# Shaping a minibinder against a Nocardioides single-stranded DNA-binding protein

The target was a single-stranded DNA-binding protein from Nocardioides, one of a family that shields exposed DNA during replication and repair. The binder was a helical protein of 92 residues.

Target sequence: MKTGKEPDKTEDTTVVVNEVRLQGRLSRDPESRTLPSGDEMWTFLLVVPRPPGGRSRQSVDAIDCVVWGGRVRASVAGWAADDVVEVSGPLRKRFFQGGSGAASRVEVEVTAGRMVKRAAARREASA

Starting binder: MSERIYREFEEFLEEYEEGFYYYINDIIEKEGLEEALRSTREWMEHLFEIYKKKFPELYKYFVPYFDEYLEAARKSVRAVYEAMERDEREAR

Predicted structure:
């Protein structure tokens, strides 16, 4: 009987692995909307550079991000266009109705984030 | 109702469309279709209250149409749910 060729023994574990960590530039100020509960949700678009020398002609990816709550919401409320931030959280698929019917997109549900570099124009004014 | 007033209200609704879909997706995922359909009324009441605060003189022209806007929103909720269900079937 051969050994060592078997895949790992994971049939008894339920492992959920769904987390990304991204660093990028905000393309515009984050936007908020108040929910019926009185809570705010925030959305932003994160421009993430691709490594040089890759297969694609594109140099960046624009990644949709959403914040539902927690301490990170307070951080995002202070972010602005051209800030460089780091975010982490799971990918989530969202469905919506567009002009040609229902569609979907994948977004990061941000649960943690931090400022990496404030945009130069705002660094002068902050204090 | 005048064309300008109608257009201004539609622009208001468009500003909240993204938030609506986030709200509905979350509820469908956590609670299911029936709760999402019920919660759509809460969303529409929320929007009409925001509009009332911003445009108190215009708000009254739209009150009689509340149920029509609610039903249109619920139709979108059902379409979103069906798209989610289709996506799940393809993942099998």

The site lay mostly on the target's strands, running from R33 to the loop residue P36, across M41, T43, V66 and the loop residue W68, and on to K93 through Q97, R105 and E107.

Every structure and binding outcome here came from computer prediction, with nothing measured in the lab. Each step made a few swaps in the best binder so far, called the working design.

## 1. E18L, Y23R and D87L

Binder E18 and D87 formed salt bridges with target R105 and K93, respectively, while Y23 rested against target P36. With all three swapped, the binder was predicted to bind far more weakly than the starting design.

No reliable pose emerged. Removing acidic partners and adding an arginine may have suited this basic site poorly.

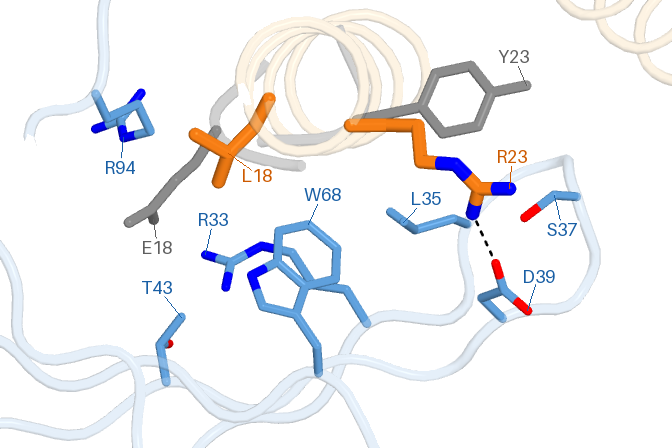
E18L and Y23R near target R33, L35, T43 and R94, with old side chains gray, new ones orange and target residues blue. Dashes in these pictures mark polar contacts in a single prediction; the description keeps to bonds found in a majority of the models.

## 2. H46F and V80K

Binder H46 hydrogen-bonded to the backbone of target T34 and touched L35 and P36; V80 lay against target F95 and F96. When the swaps were modeled, the complex was greatly destabilized.

Its geometry was uncertain, but phenylalanine cannot make histidine's hydrogen bond, and lysine brings charge to an oily patch. Either could have hurt.

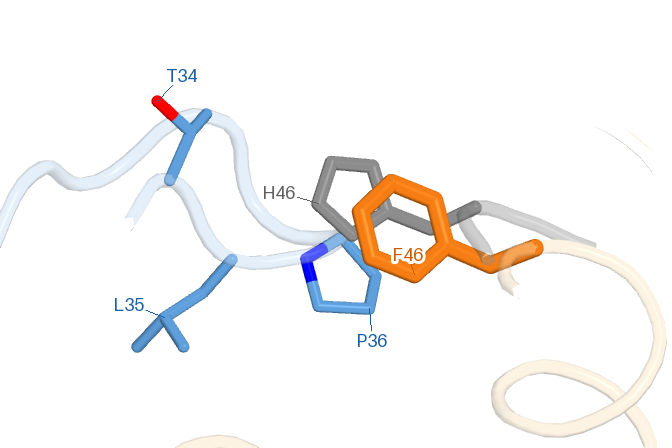
H46F beside target T34, L35 and P36.

## 3. A83S and M84E

Binder A83 and M84 both leaned on target F95. This variant was a far weaker binder in the prediction.

It could not be placed with confidence. Polar side chains probably made poor cover for the aromatic ring.

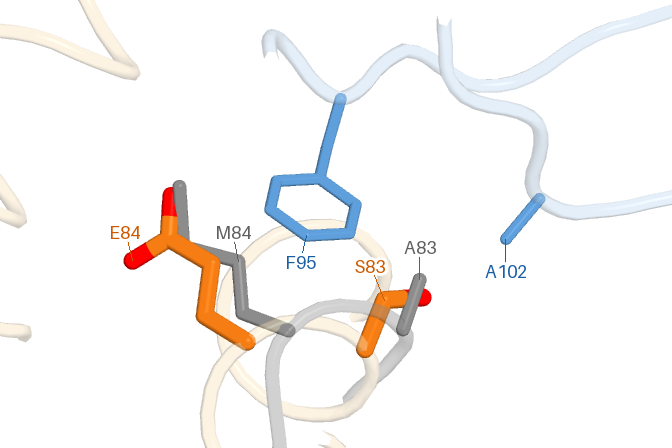
A83S and M84E with target F95 and A102.

## 4. Y21I, K75M and D87T

Binder Y21 contacted target F96 and Q97, K75 grazed Q97, and D87 met target K93 and F95. Predicted binding strength seemed far lower than for the working design, still the original.

Again, no dependable pose appeared. Losing the broad ring at 21 was one plausible cause.

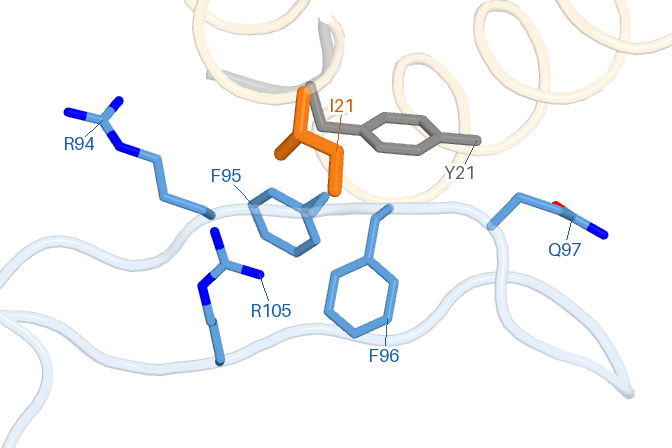
Y21I near target F95, F96 and Q97.

## 5. G19A, Y22V and A79S

Binder G19 brushed target M41, and A79 brushed Q97 and A102. Y22 spanned target M41, T43, V66, W68, R94 and E107, hydrogen-bonding to the last. The new binder was predicted to bind more strongly, and all three swaps entered the working design.

A19 settled against target R33 and M41, and S79 hydrogen-bonded to Q97. V22 gave up T43 and E107 but kept the rest. A snugger fit, or alanine's preference for helices, may have helped, though no swap was tested alone.

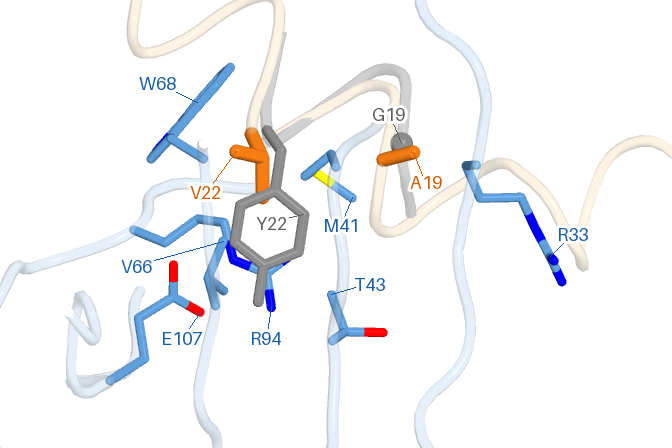
Y22V and G19A among target R33, M41, V66, W68 and R94.

## 6. V22N and D26Y

Binder V22 sat among target M41, V66, W68 and R94, with D26 also against W68. When the pair was modeled, the complex was essentially unaffected, and the working design stayed.

N22 lost target V66 but hydrogen-bonded to R94, perhaps an even trade. Y26 kept the W68 contact.

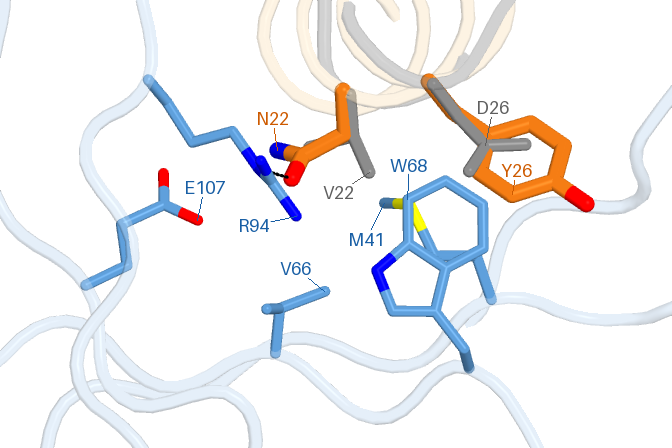
V22N and D26Y near target M41, V66, W68 and R94.

## 7. Y16N, E18R and Y21V

Binder Y16 lay along target R33, and Y21 against F96 and Q97. E18 now touched target T43 and formed salt bridges with R94 and R105, but sat near the like-charged D64. The variant was a weaker predicted binder.

N16 hydrogen-bonded to target R33, and R18 paired with D64 and E107. However, V21 lost target Q97, V22 lost R94 and N25 lost F95. The new polar bonds apparently could not repay the lost packing.

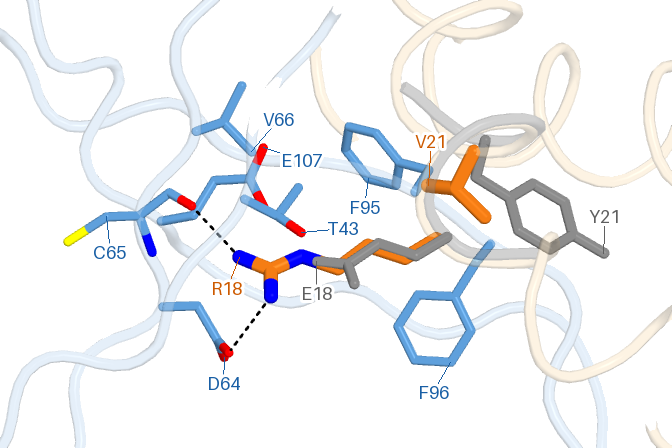
E18R and Y21V with target T43, D64, F96 and E107.

## 8. E15A, N25M and H46M

Binder E15 hydrogen-bonded to target R33 through its own backbone, while N25 and H46 bonded to the backbones of target F95 and T34. Computed binding strength seemed far below that of the working design.

A15 kept its bond. Both methionines still touched the target but lost those backbone bonds, suggesting that nonpolar contact was no substitute.

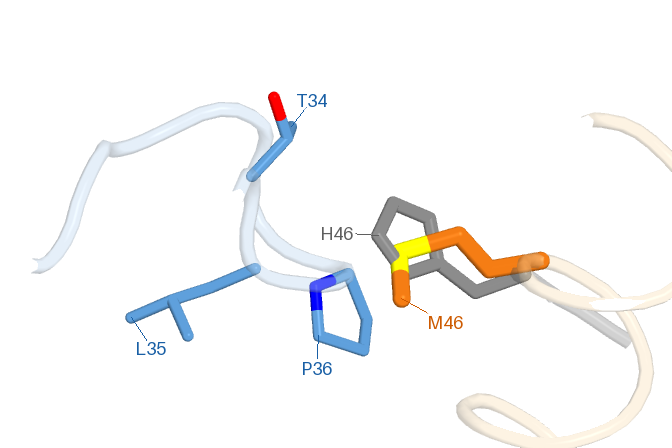
H46M next to target T34, L35 and P36.

## 9. E18Q and Y21W

Binder E18 sat between target R94, R105 and the acidic D64, and Y21 covered target F96 and Q97. This binder was expected to bind more strongly than the working design, and both swaps were carried forward.

Q18 gave up the salt bridges, kept target T43 and hydrogen-bonded to E107. W21 retained tyrosine's partners, and binder V80 gained target Q97. Relief from charge repulsion, a broader ring, or both could explain the gain.

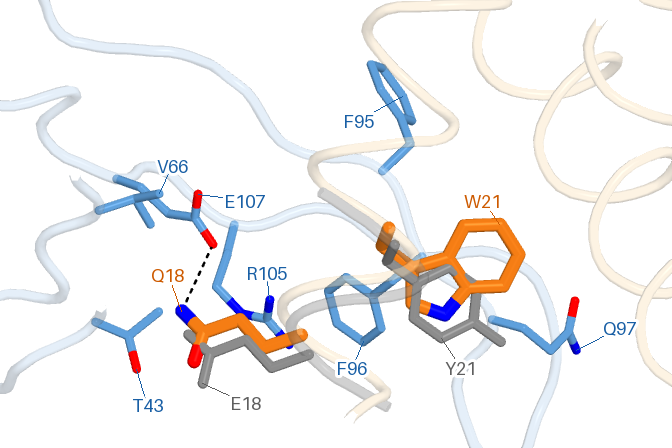
E18Q and Y21W with target T43, F96, Q97 and E107.

## 10. N25W and S76Q

Binder N25 touched target R94 and hydrogen-bonded to the F95 backbone; S76 touched target Q97. Modeling these swaps destabilized the complex substantially.

W25 bonded to the backbone of target K93 instead, and Q76 stayed on Q97. Binder Q18 and S79 lost their hydrogen bonds and A19 left target M41, so the added bulk may have shifted the binder.

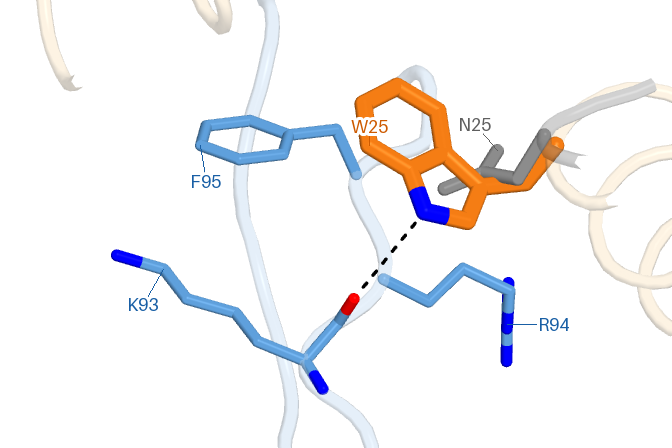
N25W beside target K93, R94 and F95.

## 11. S39A, F62A and D87S

Binder S39 and F62 had no lasting target contact, while D87 bridged to target K93 and touched F95. The variant was predicted to be about equally effective and was not adopted.

S87 kept target F95. Both the salt bridge and binder Q18's bond to target E107 disappeared, so neither looked essential.

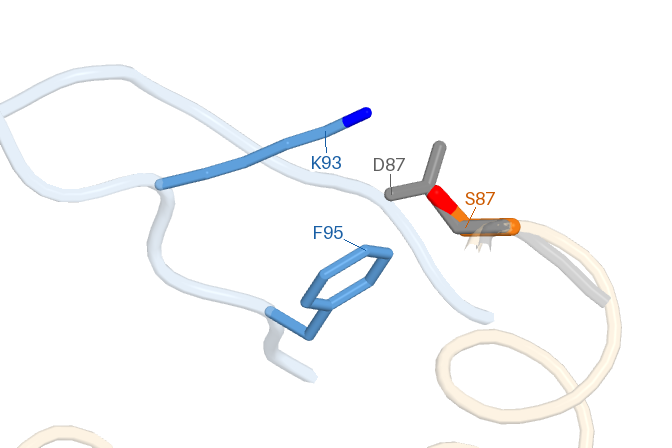
D87S with target K93 and F95.

## 12. E15G, Y23V and W43Y

Binder E15 bonded to target R33, Y23 touched P36, and W43 covered L35 and P36. Modeled binding strength seemed lower than for the working design.

Y43 kept its partners, but V23 moved to target L35 and W68, and G15 only skimmed E31 and R33. Binder Y16 lost target R33 and H46 lost its packing against T34, suggesting this edge had loosened.

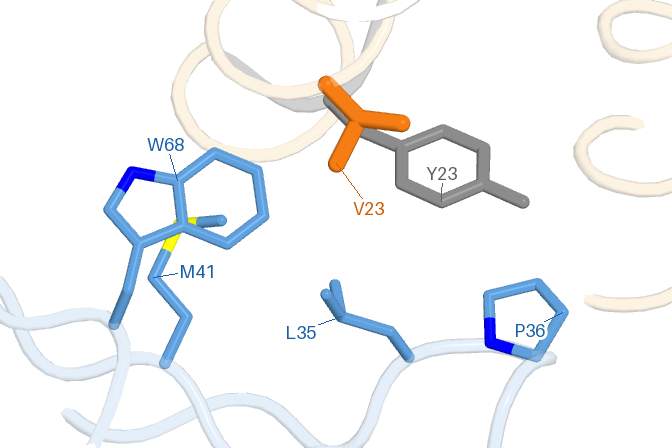
Y23V among target L35, P36, M41 and W68.

## 13. E15L and Y16M

Binder E15 and Y16 held target R33, by a backbone hydrogen bond and by packing, respectively. The swapped binder was predicted to bind much more weakly.

Both replacements touched R33, but the hydrogen bond was gone. Binder Q18 also lost target T43 and E107, and A19 lost M41. The original pair may have helped position the whole helix.

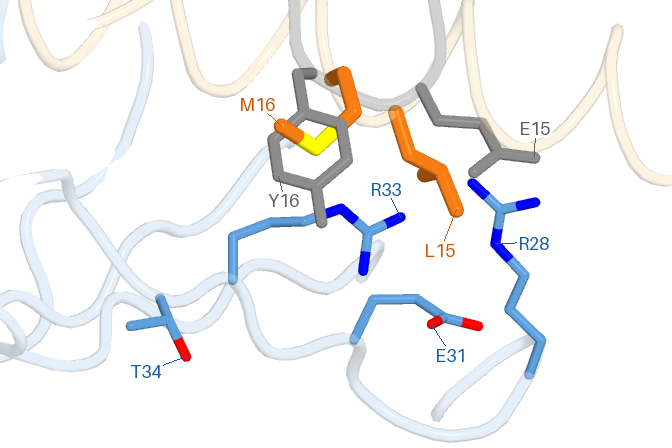
E15L and Y16M near target E31 and R33.

## 14. E49R and S76A

Binder E49 made no consistent contact, and S76 touched target Q97. With these swaps modeled, the complex was about as stable as before, so the working design stood.

R49 stayed clear of the target and A76 still met Q97, suggesting the serine hydroxyl was dispensable.

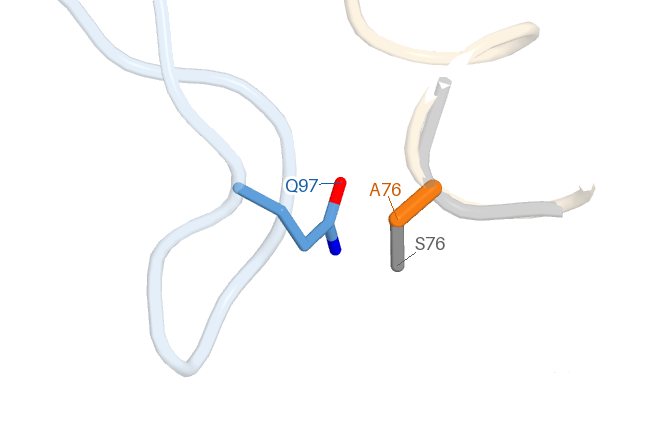
S76A next to target Q97.

## 15. Q18G, E42I and V80A

Binder Q18 contacted target T43 and E107, E42 grazed P36, and V80 met F95, F96 and Q97. This variant was computed to be a weaker binder.

I42 gained firmer contact with target P36, but G18 lost its partners and A80 no longer reached Q97. Trimming those side chains probably cost more than isoleucine added.

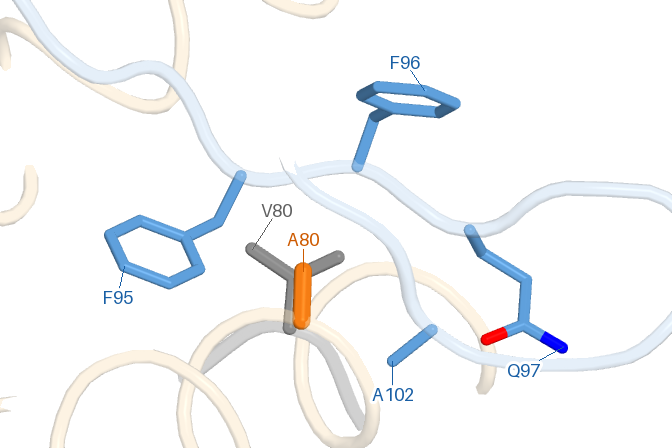
V80A with target F95, F96 and Q97.

## 16. Y16V, V22Y and D87L

Binder Y16 lay on target R33, V22 met M41, V66, W68 and R94, and D87 paired with K93. Predicted binding strength seemed far lower than for the working design.

Y22 regained its original contacts and L87 touched only target F95. Binder V16 and E15 both lost target R33, and Q18 lost T43 and E107. Releasing R33 or crowding from tyrosine could have been responsible.

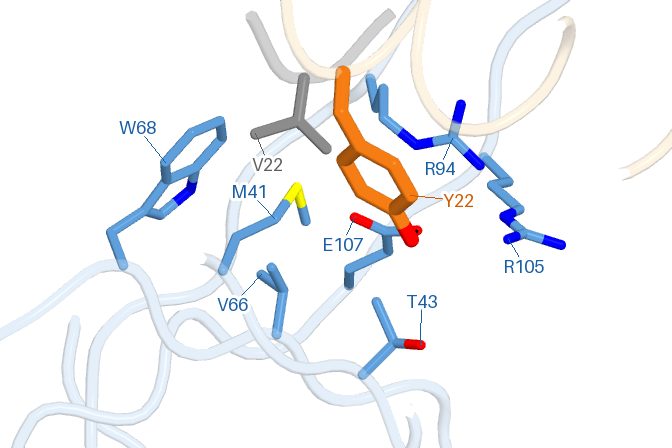
V22Y amid target M41, T43, V66, W68, R94 and E107.

## 17. V22L and Y23L

Binder V22 occupied the patch around target V66 and W68, and Y23 reached target P36. This binder was expected to bind far more weakly than the working design.

L22 kept valine's partners, but L23 left P36 and only brushed L35 and W68. Binder H46 came away from target T34, hinting that Y23 had helped brace that region.

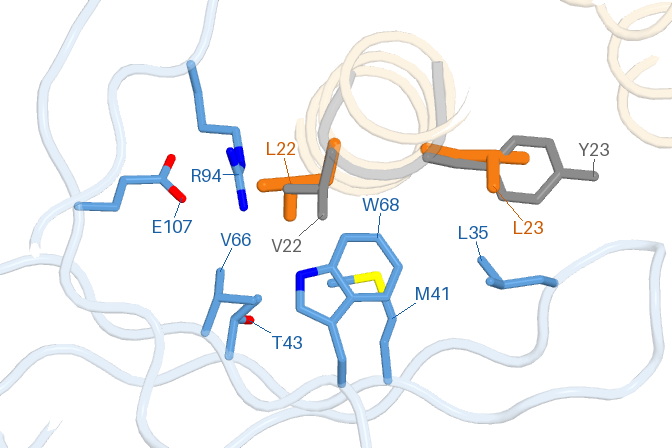
V22L and Y23L near target L35, M41, V66 and W68.

## 18. Y23L and N25E

Binder Y23 touched target P36, and N25 bonded to the backbone of target F95. When these swaps were modeled, the complex was severely destabilized.

No trustworthy pose remained. Leucine may again have missed P36, and glutamate lacks asparagine's hydrogen-bond donor.

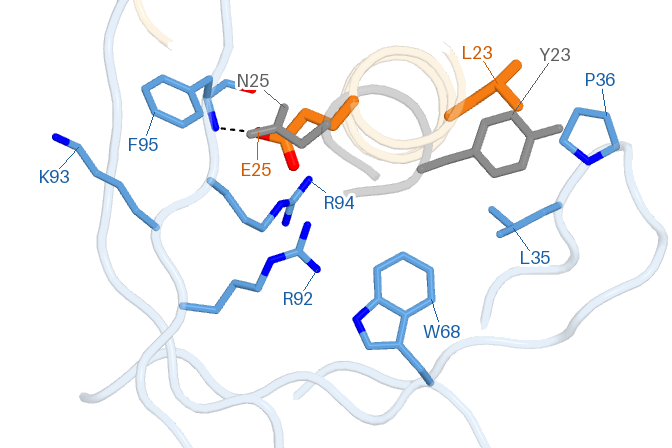
N25E and Y23L with target P36, W68, R94 and F95.

## 19. Y16Q and A83L

Binder Y16 rested on target R33, and A83 on F95. The variant was a weaker binder in the prediction.

L83 reached additional target residues, A102 and A103, but Q16 scarcely met R33 and binder S79 lost its bond to target Q97. The missing ring or crowding by leucine may have outweighed the added contact.

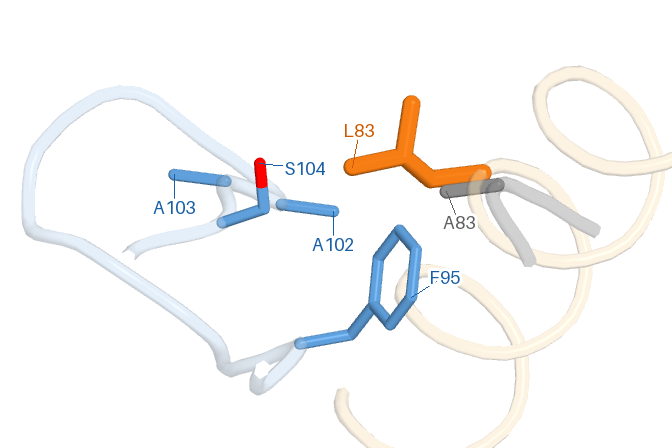
A83L beside target F95, A102 and A103.

## What this target wants from a binder

The best design came from step 9 and carried E18Q, G19A, Y21W, Y22V and A79S. It was predicted to bind far better than the start, with a confidently modeled interface.

Final binder: MSERIYREFEEFLEEYEQAFWVYINDIIEKEGLEEALRSTREWMEHLFEIYKKKFPELYKYFVPYFDEYLEAARKSVRSVYEAMERDEREAR

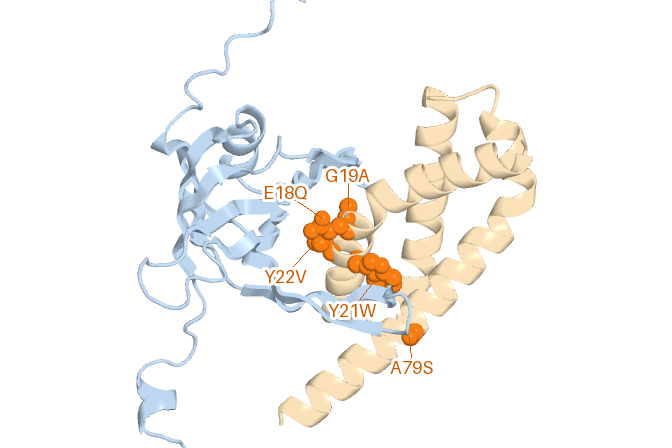
The final complex, with the target pale blue, the binder pale orange and side chains that differ from the start as orange spheres.

Because swaps came in groups, the lessons for single positions are inferences. The predictions favored aromatic binder residues at 16 against target R33, at 21 against F96 and Q97, and at 23 and 43 against P36. They favored compact side chains at 19 and 22 near target M41, and nonpolar cover for target F95 from binder V80, A83 and M84.

Among polar positions, the predictions favored keeping binder N25 and H46, which bonded to the target's backbone, along with E15 beside target R33. The best design also had a neutral amide at 18, among the target's mixed charges, and a small hydroxyl at 79 facing target Q97. Binder positions 26, 76 and 87 tolerated some change.

The predictions argued against removing the rings at binder 16 and 23, placing charge at 80 or 84, adding bulk at 25, and trading bonds to the target's backbone for nonpolar contact.